Student: The target is a bacterial MoaD/ThiS family protein: MNVKIYAAGFCSFEHIDEDGFMSLPEGASLNDVYRKLRVPYPLRKILFAAVNYKHVRLNTKLKDGDVVSLLSPRAGG

The starting antibody Fv, numbered sequentially along each chain, is: VH: EVQLVQSGAEVKKPGESLKISCQAFGYTFTDYDIEWIRQMPGQGLEWIGLIIPKQSIANYNENFKGQATLSADKSSSTAYLQWSSLKASDTAMYFCARFLGGFSGSGYLDYWGQGTMVTVSS VL: DVVMTQTPLSLPVTPGEPASISCTSGQSVLRAGGTSLLHWYLQKPGQSPKLLIYKASNLESGVPDRFSGSGSGTDFTLKISRVEAEDVGVYFCSQAIGYPITFGQGTKLEIK

A model of the two together, with the target as the first chain:
Amino acid sequence: MNVKIYAAGFCSFEHIDEDGFMSLPEGASLNDVYRKLRVPYPLRKILFAAVNYKHVRLNTKLKDGDVVSLLSPRAGG
Amino acid sequence: EVQLVQSGAEVKKPGESLKISCQAFGYTFTDYDIEWIRQMPGQGLEWIGLIIPKQSIANYNENFKGQATLSADKSSSTAYLQWSSLKASDTAMYFCARFLGGFSGSGYLDYWGQGTMVTVSS
Amino acid sequence: DVVMTQTPLSLPVTPGEPASISCTSGQSVLRAGGTSLLHWYLQKPGQSPKLLIYKASNLESGVPDRFSGSGSGTDFTLKISRVEAEDVGVYFCSQAIGYPITFGQGTKLEIK
Repeated sequence: MNVKIYAAGFCSFEHIDEDGFMSLPEGASLNDVYRKLRVPYPLRKILFAAVNYKHVRLNTKLKDGDVVSLLSPRAGG
Repeated sequence: EVQLVQSGAEVKKPGESLKISCQAFGYTFTDYDIEWIRQMPGQGLEWIGLIIPKQSIANYNENFKGQATLSADKSSSTAYLQWSSLKASDTAMYFCARFLGGFSGSGYLDYWGQGTMVTVSS
Repeated sequence: DVVMTQTPLSLPVTPGEPASISCTSGQSVLRAGGTSLLHWYLQKPGQSPKLLIYKASNLESGVPDRFSGSGSGTDFTLKISRVEAEDVGVYFCSQAIGYPITFGQGTKLEIK
């Protein structure tokens, strides 16, 4: 399956193509995305990740075509 | 026009601390990351770390954890590099640079500050 | 860390002659989809580095077309078809496939 990744400047880009897609096995979770992005462990505690513009837990399973956004906290509104 | 303007040269003694500023002009400061690079005299370039101004999140080169501190002040569009307990081997030109393509990752530094020379000597 | 190795480290060139600089990465800098995250910077004397070539082969705006970049994965080349006096400086390759960002040692291009 393929998911669209809006990564941050501390991520590895190895597994994200130029159009922003990451290939994942079926049943993969947001946790697997963080591992492929090589997100530094201390940052995992303070990052807000969104799947399809909703904040979710790291064990949330992903589907083909999902949009994963790092560092998209809204300040109100 | 995009421009990064750094604070002036500094002469320090070993054990002193350092604070360098990098003020951004000509773009929305919170839309891009600021990366810090140093160049020791006659040497190549070494990445220190980055600051994400929007979230005030920093990521550091392992070699500089505990020494370097990166921060940003959104109201003044200014990034800061602080360095604790300077050594003579920290004598270098220090650069800030803007990181282009944070989303989907182009991964290059399109605008650089003019550099801040820091000399650490007894 | 991805080690970047440049050759030569010193490159004296007669004006009007070609120049070639090699950059080799210790690990692939190829991203998914086939683009190499390998960039070239030029630091002219007394100046900050400036972006010259991005993603191995794309010239930054305002860079003369006598410059070109090639290569993929681990082996990259920067070429100048005819060296001019204004091309003097130190050339750095850099990878940004991941962190820390790393640079080659630099190649000092000089007019002989």

Tutor: All structures and binding effects here are model predictions, and experiments might show otherwise.

Student: What does heavy-chain I52M + light-chain G33P do?

Tutor: It is expected to hurt badly. Heavy-chain Ile52 rested against target Phe10, light-chain Gly33 grazed target Asp17, and the mutant has no reliable bound structure. Proline may restrict CDR-L1, but either change could be responsible.

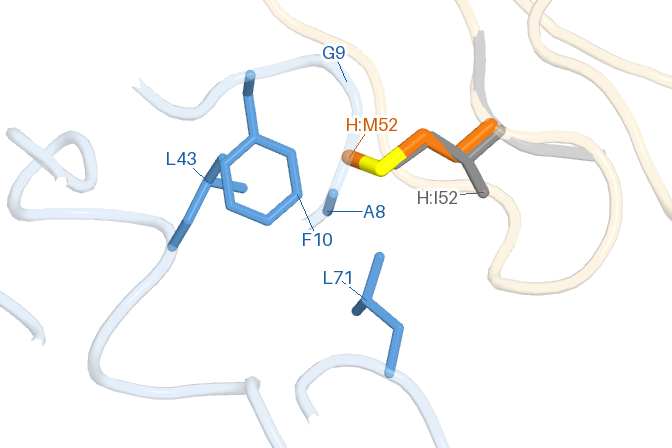
Heavy-chain I52M overlaid on the earlier pose near target Phe10 and Leu71, with the old side chain gray, the new orange and target residues blue. Throughout, dashed lines are the polar contacts of just the one model drawn; some don't hold up in repeat predictions, and the text doesn't count them.

Student: And heavy-chain G102R + light-chain A96G?

Tutor: Computed binding goes up, making this the running best. In CDR-H3, Gly102 only brushed target Ala7 and Phe13, whereas arginine reaches target Leu71. Light-chain position 96 skims target Phe13 either way. Arginine's reach is a plausible reason, though untested alone.

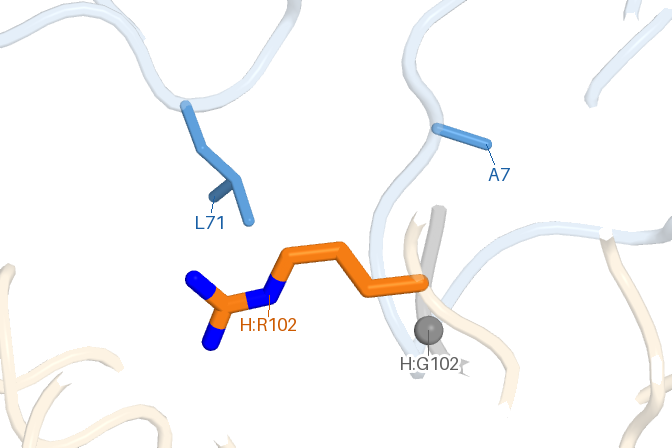
Heavy-chain G102R with target Ala7 and Leu71.

Student: What about heavy-chain D33S + light-chain R31S?

Tutor: By the model, it is far less likely to bind. Heavy-chain Asp33 hydrogen-bonded to the backbone of target Gly9. Light-chain Arg31 bonded to the target backbone at Ile16 and Asp17 and formed a salt bridge with Glu18. Serines may be too short for these jobs, and no dependable pose emerges.

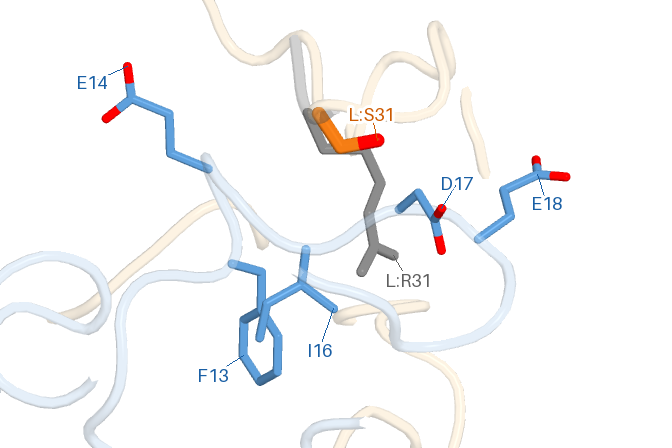
Light-chain R31S with target Ile16, Asp17 and Glu18.

Student: How does heavy-chain L50K + G105I fare?

Tutor: Computed binding drops sharply, leaving the placement uncertain. Heavy-chain Leu50 lay against target Gly9, and Gly105 just reached target Phe13. Lysine may bury an unpaired charge, or branched isoleucine may crowd CDR-H3.

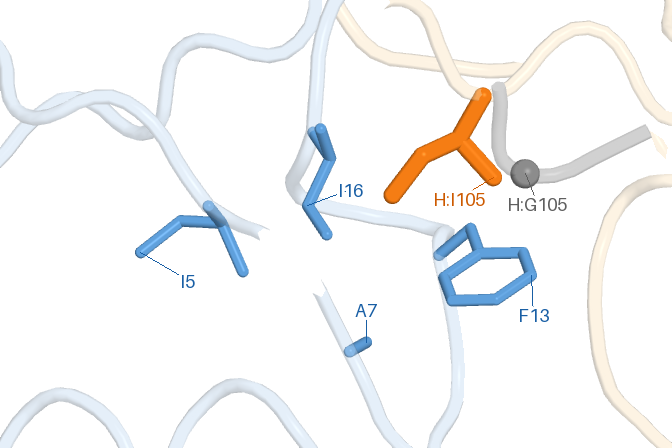
Heavy-chain G105I with target Phe13 and Ile16.

Student: And heavy-chain L50W with light-chain L30W + Y99I?

Tutor: That is expected to hurt greatly, and the model settles on no pose. Tryptophans replace leucines beside target Gly9 and Glu14, possibly overfilling the space. Light-chain Tyr99 had covered target Gly9 and Phe10 and bonded to the Gly9 backbone, which isoleucine's side chain cannot do.

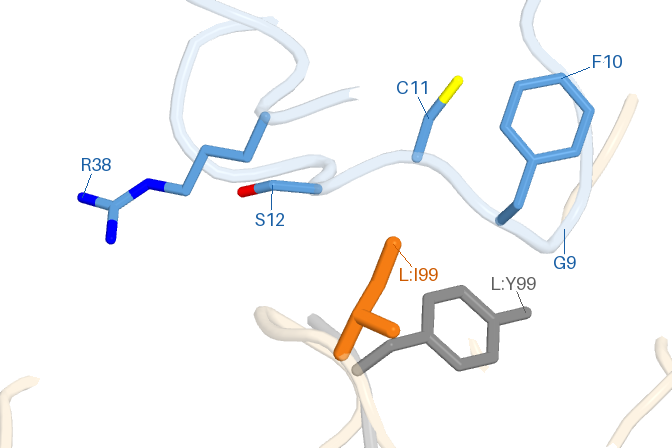
Light-chain Y99I with target Gly9 and Phe10.

Student: What happens with heavy-chain I52L + G105Q?

Tutor: This mutant is more likely to bind, by the model, and becomes the running best. Heavy-chain Leu52 keeps isoleucine's contacts with target Phe10 and Leu71. Where glycine offered little, heavy-chain Gln105 lies against target Phe13, Ile16 and Gly20, which may explain the gain. Heavy-chain Gln55 also switches its backbone bonding from target Leu71 to Phe48 and Leu70.

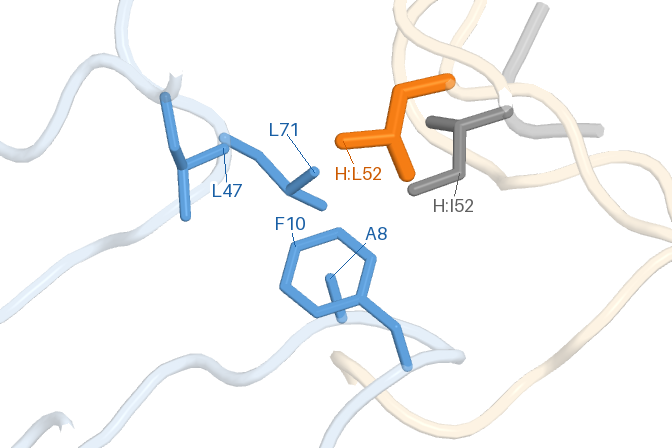
Heavy-chain I52L with target Phe10 and Leu71.

Student: What about light-chain A32K + G33D?

Tutor: Computed binding falls steeply. Like alanine, light-chain Lys32 bonds backbone to backbone with target Glu14 and touches His15, but it loses Asp17. Light-chain Asp33 brings negative charge near target Glu18, where glycine had no steady contact, so repulsion is a reasonable suspect. Target Glu18 loses its hydrogen bond to light-chain Thr35, though it gains a salt bridge with Arg31.

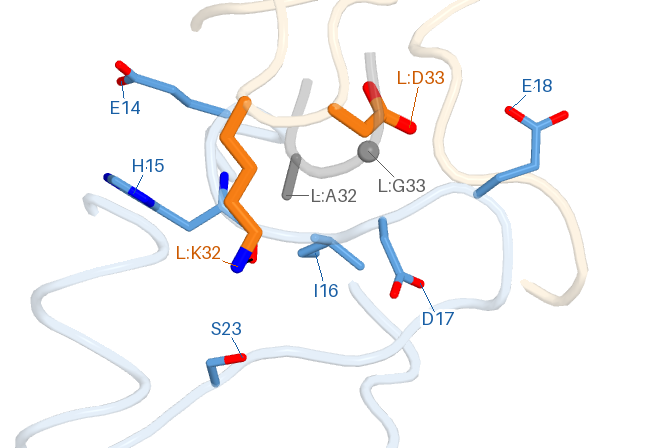
Light-chain A32K + G33D with target Glu14, His15, Asp17 and Glu18.

Student: And light-chain R31L + I97V?

Tutor: It is much less likely to bind, by the model, with no trustworthy pose. Leucine cannot reproduce the hydrogen bond from light-chain Arg31 to the target's Ile16 backbone. Light-chain Ile97 bonded to target Ser12 and Phe13 through its backbone, which valine could in principle retain, so I suspect the arginine loss more.

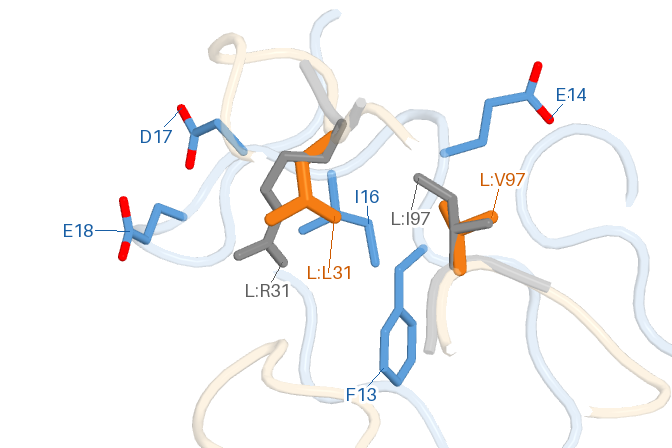
Light-chain R31L + I97V with target Phe13, Glu14 and Ile16.

Student: How about heavy-chain L50M + light-chain Y99F?

Tutor: Computed binding is about unchanged, so the running best stays. Both new side chains still cover target Gly9 and Phe10, although phenylalanine drops tyrosine's contact with target Pro40. Similar hydrophobic groups seem tolerated here, and the hydroxyl looks dispensable.

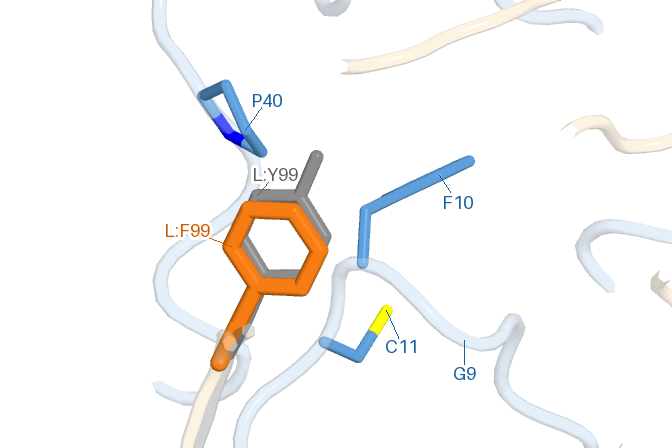
Light-chain Y99F with target Gly9, Phe10 and Pro40.

Student: What does heavy-chain D33K + Q55L do?

Tutor: It is expected to hurt severely, and no convincing complex forms. Heavy-chain Asp33 bonded to the target backbone at Gly9, and Gln55 at Phe48 and Leu70. Lysine reverses the charge and leucine's side chain cannot hydrogen-bond, so both anchors are probably disrupted.

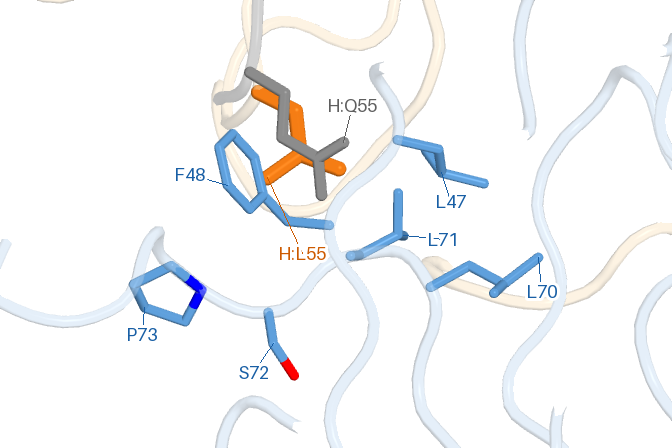
Heavy-chain Q55L overlaid on the earlier pose near target Phe48 and Leu70.

Student: And heavy-chain K54E + Q55E with light-chain L30Q?

Tutor: These changes are expected to help, and they enter the running best. Heavy-chain Glu55 trades glutamine's bonds for ones to the backbone and side chain of target Ser72, whose backbone heavy-chain Arg102 now also engages. Heavy-chain position 54 remains marginal, and light-chain Gln30 loses leucine's faint contact with target Glu14. The bonding around target Ser72 may drive the gain.

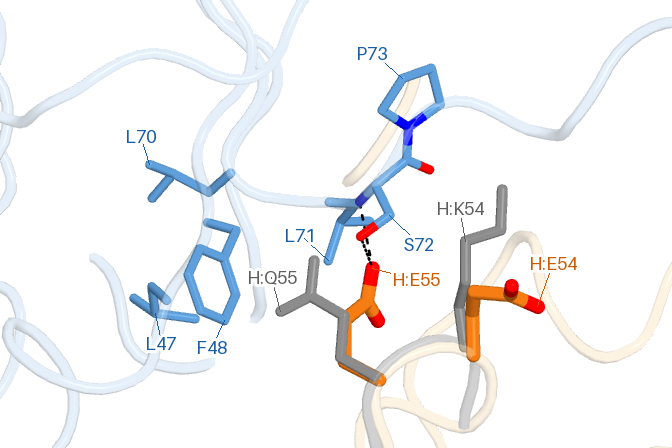
Heavy-chain K54E + Q55E with target Leu71, Ser72 and Pro73.

Student: What about heavy-chain I57M + light-chain R31I?

Tutor: Computed binding goes down a long way. Heavy-chain Met57 sits closer to target Ile46 and Leu47 than isoleucine did. Light-chain Ile31 touches target Phe13, Asp17 and Glu18, but arginine's bonds to the Ile16 and Asp17 backbone vanish. Hydrophobic contact seems a poor substitute on this acidic loop.

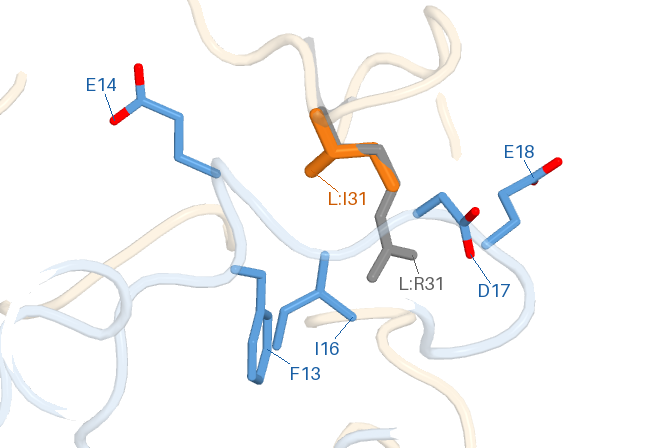
Light-chain R31I with target Phe13, Ile16, Asp17 and Glu18.

Student: How does heavy-chain G107R with light-chain A32K + G34K fare?

Tutor: By the model, it is less likely to bind. Heavy-chain Arg107, replacing a glycine that grazed target Phe13, bonds to the target backbone at Gly9 and Cys11, while heavy-chain Asp33 loses its Gly9 bond. Light-chain Lys32 reaches target Ser23 but loses the Glu14 backbone bond, and position 34 still has no steady partner. New contacts may be displacing more useful ones.

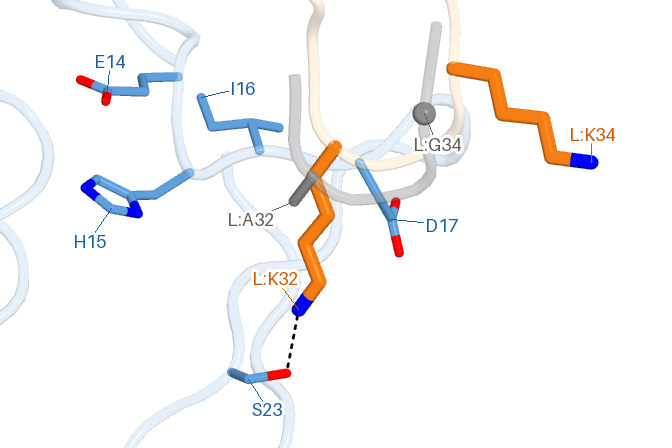
Light-chain A32K + G34K with target Glu14, Asp17 and Ser23.

Student: And light-chain A32K + Y99V?

Tutor: Computed binding rises, giving a new running best. Light-chain Lys32 keeps the backbone bond to target Glu14, adds a salt bridge with Asp17, and hydrogen-bonds to Ser23 and the Phe21 backbone. Light-chain Val99 gives up target Gly9 but retains Phe10. Lysine's network probably helps, yet it did not fully form in the earlier A32K mutants, so the accompanying changes seem to matter.

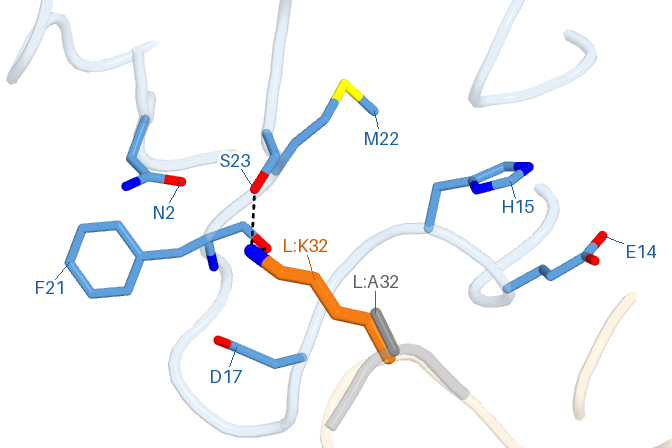
Light-chain A32K with target Glu14, Asp17, Phe21 and Ser23.

Student: What about heavy-chain A58I with light-chain K32W + K55N?

Tutor: That is expected to hurt. Light-chain Trp32 spreads over target Phe21, Met22 and Ser23 without lysine's side-chain bonds, and light-chain Asn55 forfeits the salt bridge to target Glu18. Heavy-chain position 58 still only skims target Leu43, while Glu55 loses target Ser72. The missing polar interactions plausibly outweigh the added packing.

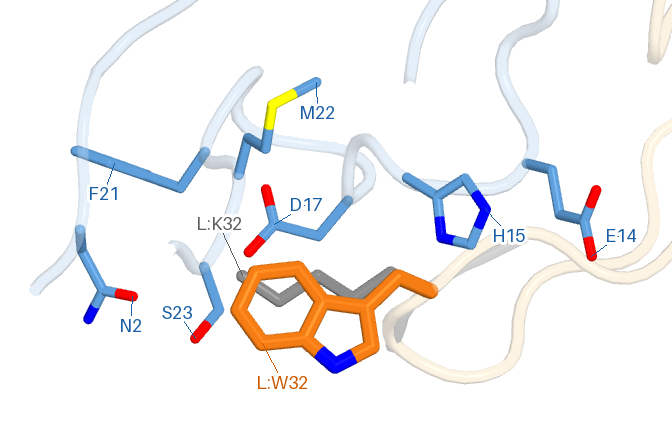
Light-chain K32W with target Asp17, Phe21, Met22 and Ser23.

Student: And light-chain K32F + G98V?

Tutor: Computed binding goes down. Light-chain Phe32 keeps the backbone bond to target Glu14 but loses lysine's salt bridge and side-chain hydrogen bonds. Light-chain Val98 presses on target Ser12 and Glu14, where glycine made little contact, and heavy-chain Leu100 loses target Ala8 and Phe13. Either change could account for the decline.

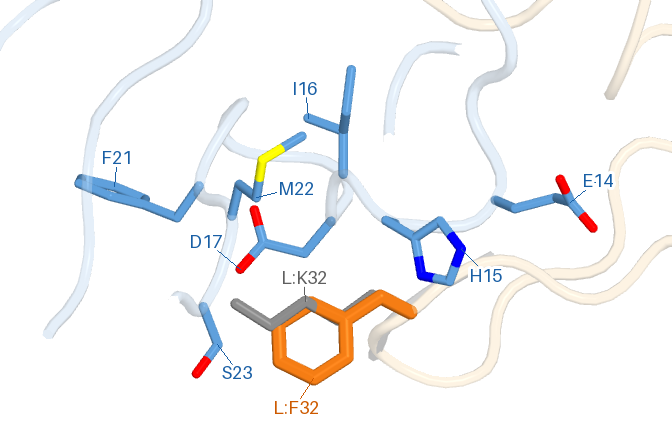
Light-chain K32F with target Glu14, Asp17, Phe21 and Ser23.

Student: Which design comes out best overall?

Tutor: The one carrying heavy-chain I52L + K54E + Q55E + G102R + G105Q and light-chain L30Q + A32K + A96G + Y99V. It is far more likely to bind than the start, by the model, and its interface is confidently predicted.

Its sequence is: VH: EVQLVQSGAEVKKPGESLKISCQAFGYTFTDYDIEWIRQMPGQGLEWIGLILPEESIANYNENFKGQATLSADKSSSTAYLQWSSLKASDTAMYFCARFLGRFSQSGYLDYWGQGTMVTVSS VL: DVVMTQTPLSLPVTPGEPASISCTSGQSVQRKGGTSLLHWYLQKPGQSPKLLIYKASNLESGVPDRFSGSGSGTDFTLKISRVEAEDVGVYFCSQGIGVPITFGQGTKLEIK

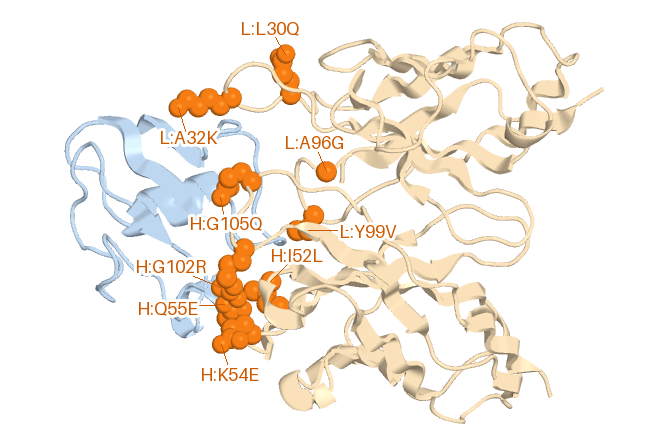
The whole final complex, with the target pale blue, the binder pale orange and side chains that differ from the start as orange spheres.

Student: What does this target want from a binder?

Tutor: The predictions favor moderately sized hydrophobic side chains around target Gly9 and Phe10, at heavy-chain 50 and 52 and light-chain 99, with heavy-chain Asp33 bonding to the Gly9 backbone. Heavy-chain Leu100 and light-chain Ile97 cover target Phe13, and heavy-chain Gln105 reaches Ile5 and Gly20.

Around target Asp17 and Glu18, they favor positive hydrogen-bond donors: light-chain Arg31, Lys32 and Lys55. Near target Ser72 and Arg74, they favor polar partners: heavy-chain Glu55 and Arg102 bond to Ser72, while heavy-chain Asp31 and Glu54 pair with Arg74 in the final model.

They argue against replacing light-chain Arg31 or heavy-chain Asp33, adding negative charge beside target Glu18, swapping light-chain Lys32 for an aromatic, or putting lysine or tryptophan at heavy-chain 50. Every mutant combines changes, so these preferences for single positions remain inferences.